Mutating a minibinder against a TNase-like domain-containing protein

The target was a TNase-like domain-containing protein from Sphingobacteriaceae.

Target sequence: MKYITSGIFFLFFTTIAICQTWVTGKVIRIADGDTITLLDENKQQLKIRLYGIDCPERRQDYGMIARQFTADRCFRQVIRVEIKQADRYGRKVGIVILPNGKNLNKELLKAGLAWHYLSFDHSKEFADLERNAKQKRRGLWRMNKPVAPWLYRKHAA

Starting minibinder: QNLTDEDLFKEFKEYLKKNGGPEIAAAVAAAEAASDDDDDYELPKPVTSEQLEDFIIRRRKELKAQQ

Nothing here was measured; every structure and every effect on binding is a computed prediction.

In the Asp5 to Ser mutant, predicted recognition of the target was far better. Asp5, in the binder's first helix, had hydrogen-bonded to the backbone of target Tyr62 but sat near the like charge of Asp61. Serine instead hydrogen-bonded to the target backbone at Gln60 and Met64 and paired main chains with Arg59. Charge relief and the new bonds probably both helped in this setting, and the mutant became the running best.

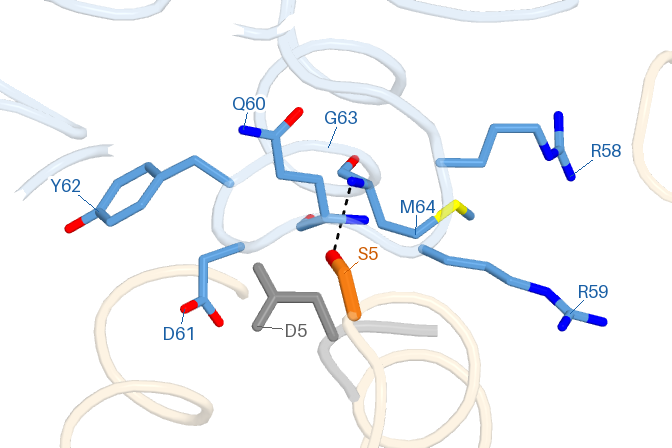
Asp5 to Ser beside target Arg58 through Met64, with the old side chain gray, the new one orange and target residues blue. Each close-up shows one of several predicted models, with close polar atoms joined by dashes; some don't hold up in repeat predictions, and the text doesn't count them.

Ser5 to Leu with Asp39 to Glu yielded a far looser predicted binder, with no reliable placement on the target. Leucine lacks serine's hydroxyl, and lengthening loop residue 39 might have disturbed its salt bridge to target Arg58, but either could have been responsible.

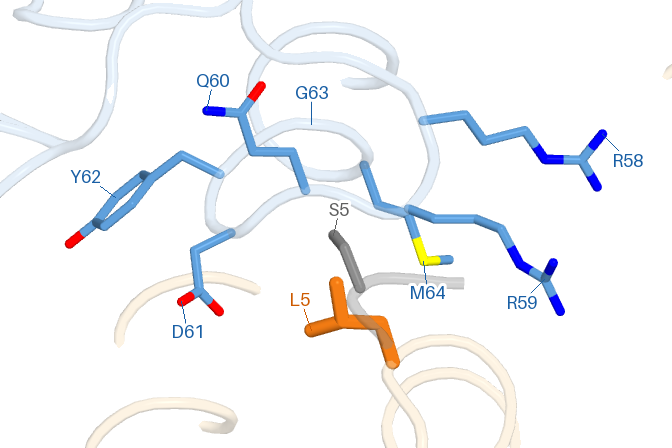
Ser5 to Leu beside target Arg58 through Met64.

Computationally, the binder carrying Tyr41 to Trp and Glu50 to Tyr bound comparably to the running best. Loop residue 41 held target Arg67 through its backbone with either ring. In the third helix, Tyr50 replaced a like charge near target Asp72 with a hydrogen bond to Arg73, but binder Glu42 now lay near that aspartate. Neither mutation was kept.

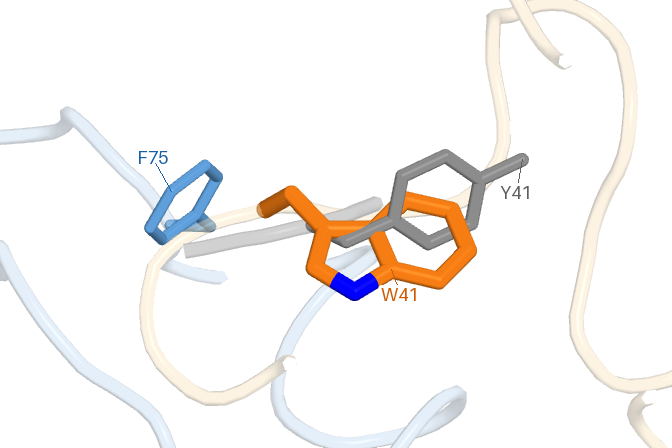
Tyr41 to Trp with target Phe75.

In the Arg60 to Pro mutant, the predicted interaction was greatly weakened, and no dependable pose emerged. Binder Arg60 had formed a salt bridge with target Asp61. Proline removed the charge and probably also distorted the third helix.

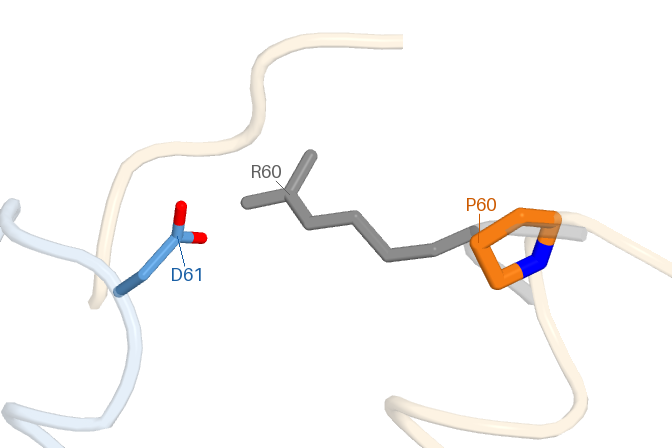
Arg60 to Pro, laid onto the earlier design's pose, with target Asp61.

With Tyr41 to Phe and Ser49 to Ala, predicted recognition was better. Phe41 retained the backbone bond to target Arg67. Ala49, in the third helix, gave up serine's side-chain hydrogen bond to target Asp72 but kept the backbone one and still rested against Gln68 and Phe69. Nearby, binder Leu52 gained contact with target Met64. Alanine may have suited this close-packed helical site, though its effect was not isolated. Both mutations were carried forward.

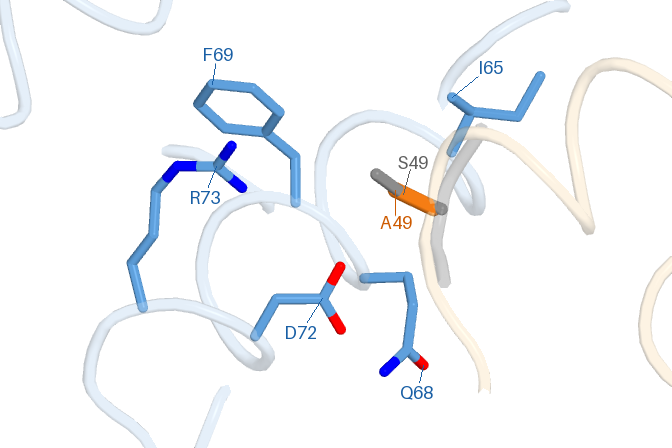
Ser49 to Ala with target Gln68, Phe69 and Asp72.

Lys45 to Glu with Ala49 to Phe yielded a much looser predicted binder. Loop residue 45 had only grazed target Asp72 and now made no lasting contact. Phe49 reached target Ile65, Phe69 and Leu113 but lost the backbone bond to Asp72, while the binder's loop lost its salt bridge to target Arg67 and its hydrogen bond to Gln68. The bulky ring plausibly shifted the binder's seating.

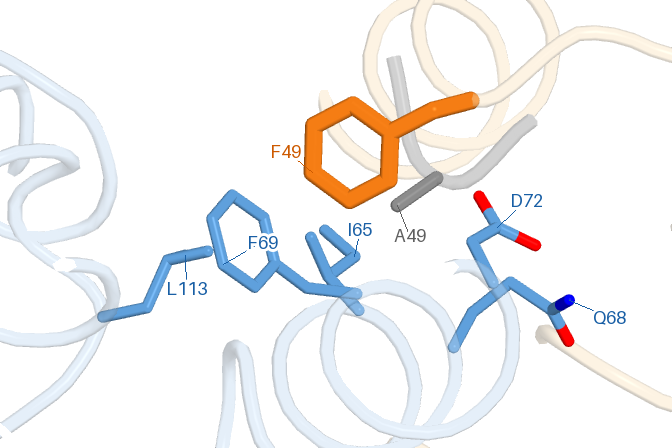
Ala49 to Phe with target Ile65, Phe69, Asp72 and Leu113.

Computationally, the binder carrying Ala49 to Ser and Leu52 to Phe bound less favorably than the running best. Serine regained its bond to target Asp72, and Phe52, a helical turn along, touched target Met64 and Ile65 as leucine had. However, binder Ser5, Leu43 and Glu53 lost polar links to target Gln60, Gln68 and Arg142, respectively. The larger ring, the loss of alanine or both may have been the cost.

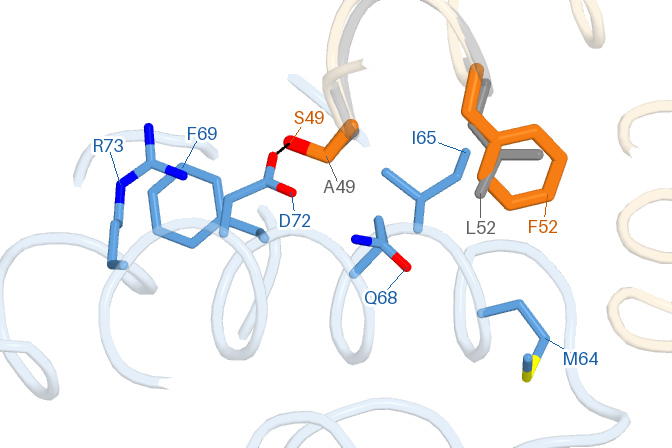
Ala49 to Ser and Leu52 to Phe with target Met64, Ile65 and Asp72.

In the mutant combining Glu6 to Asp and Leu43 to Lys, the modelled interaction was severely weakened, leaving no trustworthy pose to inspect. Glu6, in the first helix, had formed salt bridges with target Arg58 and Arg59, while Leu43 in the loop had lain against target Gln68 and bonded to it through the backbone. A shorter acid might have fitted poorly, or a charge might have been unwelcome in place of leucine.

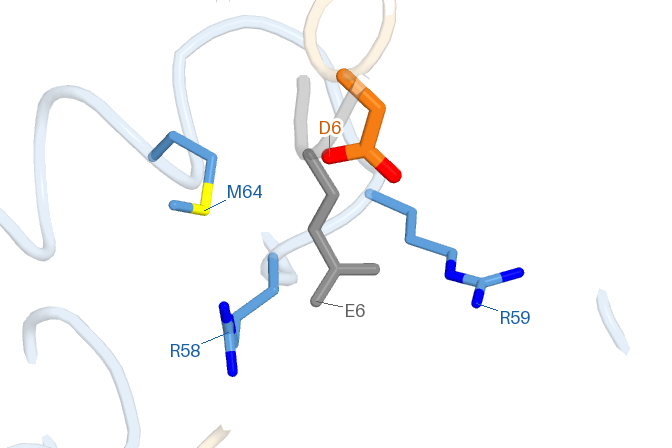
Glu6 to Asp with target Arg58, Arg59 and Met64.

With Asn2 to Arg and Glu42 to Val, predicted recognition improved. Near the binder's N terminus, Asn2 had made no persistent contact, whereas arginine formed a salt bridge with target Asp61. In the loop, Val42 gave up glutamate's bridge to target Arg67 but stayed against Ile30, Ala71 and Phe75, a nonpolar patch that should suit valine. Either change could explain the gain, and both entered the running best.

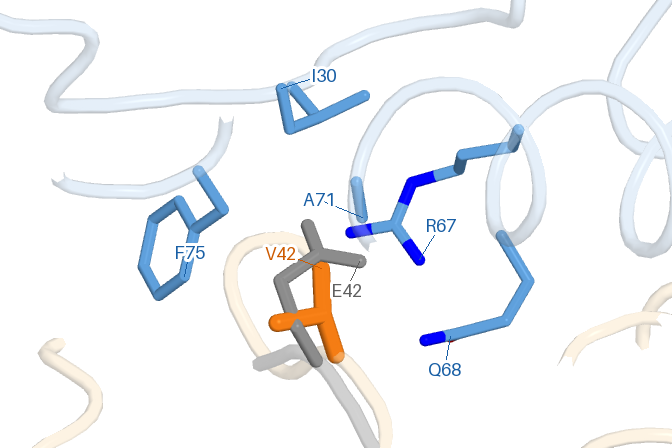
Glu42 to Val with target Ile30, Arg67, Ala71 and Phe75.

Glu6 to Gln with Glu53 to Gln yielded a binder predicted to be equivalent to the running best, which stayed unchanged. Gln6 lost the salt bridge to target Arg58 but kept its main-chain bond and packing. Gln53, in the third helix, lost the bridge to target Arg142 and the hydrogen bond to Tyr62, yet still leaned on Tyr62 and Ile65. Neither charge appeared essential.

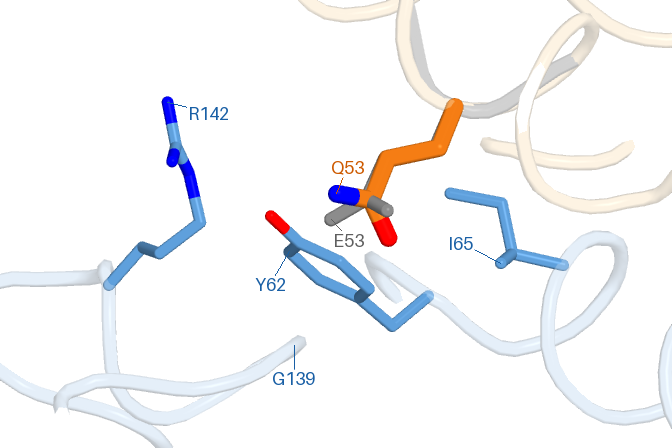
Glu53 to Gln with target Tyr62, Ile65 and Arg142.

Computationally, the binder carrying Phe9 to Tyr and Glu50 to Leu bound about as well as the running best and was not adopted. Tyr9, in the first helix, stayed on target Met64 and added a hydrogen bond to Gln68. Leu50 removed the like charge near target Asp72 without finding a stable contact. Loss of binder Asp39's backbone bond to target Arg58 may have offset any benefit.

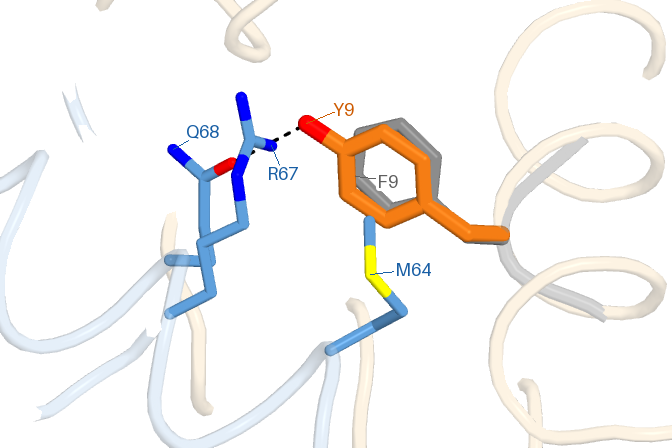
Phe9 to Tyr with target Met64, Arg67 and Gln68.

In the mutant with Ser5 to Asp and Asp39 to Asn, the predicted interaction was preserved. Asn39 kept the backbone bonds to target Arg58 and Arg67 without the salt bridge to Arg58. Asp5 again bonded to the backbone of target Tyr62, close to Asp61. Given serine's large earlier gain, the contacts do not explain this tolerance, although binder Arg2 might now have softened the repulsion. Neither mutation was retained.

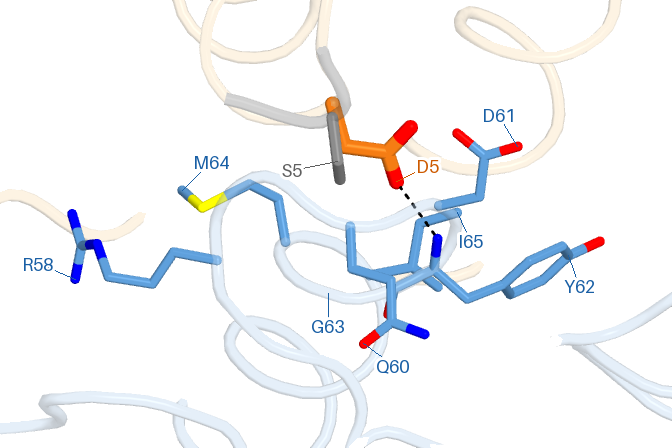
Ser5 to Asp with target Gln60, Asp61, Tyr62 and Met64.

With Phe9 to Tyr and Ile57 to Thr, predicted recognition was intact, and the running best stood. Tyr9 again hydrogen-bonded to target Gln68 without evident benefit, while binder Val42 lost touch with target Ile30. Ile57, in the third helix, had only brushed target Tyr62 and Arg142, so threonine's lack of contact probably mattered little.

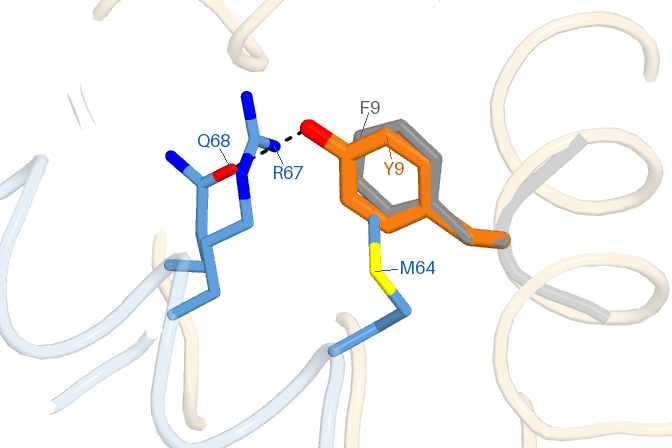
Phe9 to Tyr beside target Met64, Arg67 and Gln68.

Glu6 to Arg with Ile57 to Ala yielded a binder predicted to match the running best, without replacing it. Arg6 lost glutamate's packing and salt bridge and put a positive charge near target Arg59, but its main-chain bond to Arg58 survived. Ala57 made no lasting contact, again suggesting a peripheral position.

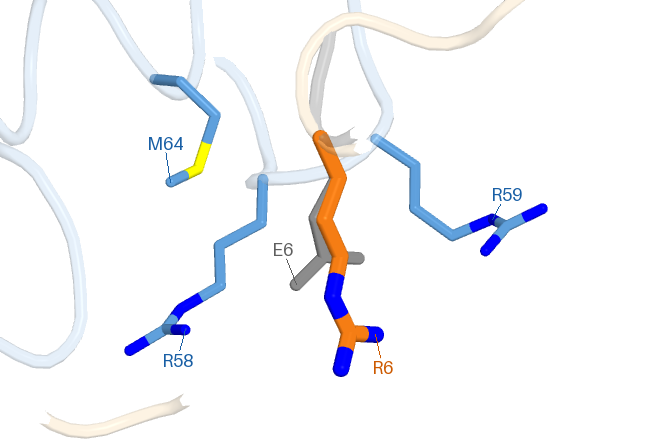
Glu6 to Arg with target Arg58, Arg59 and Met64.

Computationally, the binder carrying Glu6 to Ser alone bound comparably to the running best and was not kept. Serine held the main-chain bond to target Arg58 and still touched Met64, so the salt bridge looked dispensable in this background.

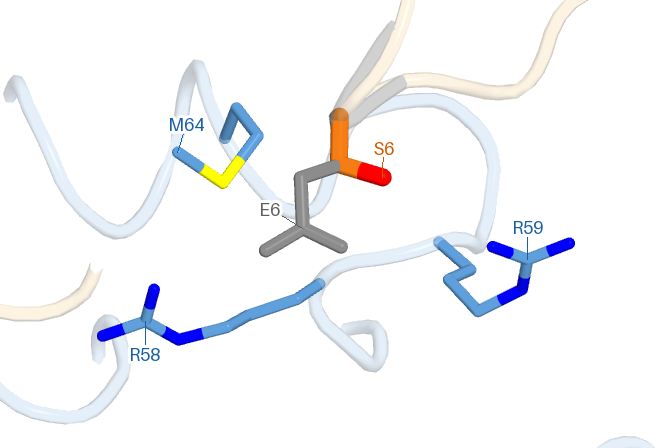
Glu6 to Ser with target Arg58, Arg59 and Met64.

In the mutant combining Phe9 to Tyr and Asp39 to Arg, the modelled interaction was preserved, and neither mutation was carried forward. Tyr9 once more added its hydrogen bond to target Gln68. Arg39 gave up aspartate's salt bridge to target Arg58, and neighboring binder Asp40 lost its own to target Arg29. The backbone bonds from position 39 to target Arg58 and Arg67 persisted, which may explain why reversing the charge was tolerated.

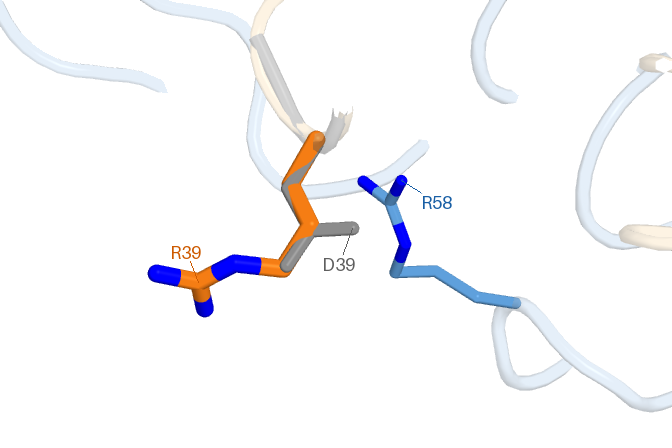
Asp39 to Arg with target Arg58.

In the Glu6 to Lys mutant, predicted recognition was intact, leaving the running best in place. Only the main-chain bond to target Arg58 remained at this position. Such tolerance suggests that Leu43 to Lys drove the earlier loss when paired with Glu6 to Asp, although that background differed and neither was tried alone.

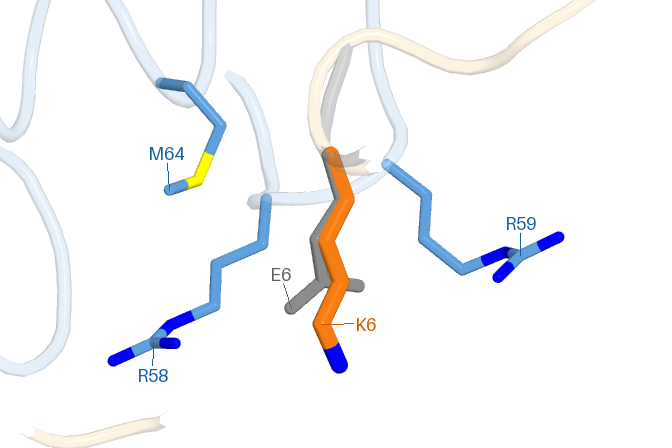
Glu6 to Lys with target Arg58, Arg59 and Met64.

The best design overall carried Asn2 to Arg, Asp5 to Ser, Tyr41 to Phe, Glu42 to Val and Ser49 to Ala. It was predicted to bind far better than the starting minibinder, with a confidently modelled interface.

Final minibinder: QRLTSEDLFKEFKEYLKKNGGPEIAAAVAAAEAASDDDDDFVLPKPVTAEQLEDFIIRRRKELKAQQ

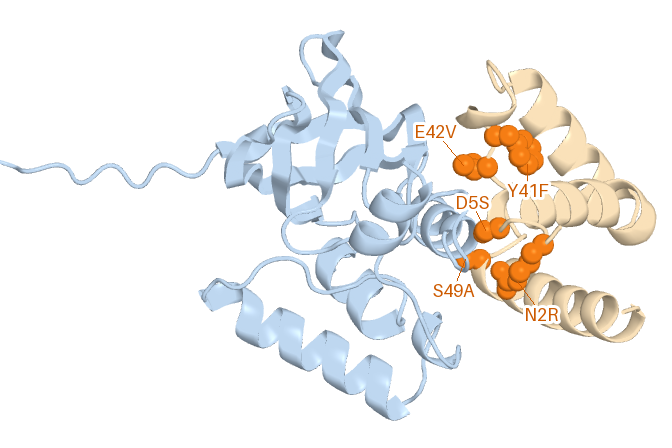
The whole final complex, with the target pale blue, the binder pale orange and the side chains that differ from the start as orange spheres.

The predictions favored a binder that covered target Met64 and Ile65 with nonpolar side chains, here Phe9, Leu52 and Ile56, and set a small residue such as Ala49 against target Gln68 and Phe69. Serine at binder position 5, bonding to the target backbone, gave the only gain traced to a single mutation. The favored design also placed valine at 42 on target Ile30, Ala71 and Phe75, and arginines at 2 and 60 beside target Asp61. Binder positions 6, 39 and 41 held target Arg58 and Arg67 through backbone bonds and accepted several side chains, while 50 and 57 seemed to matter little. The predictions argued against proline at binder position 60 and, less certainly because these came in pairs, against leucine at 5, phenylalanine at 49 or 52, and lysine in place of Leu43.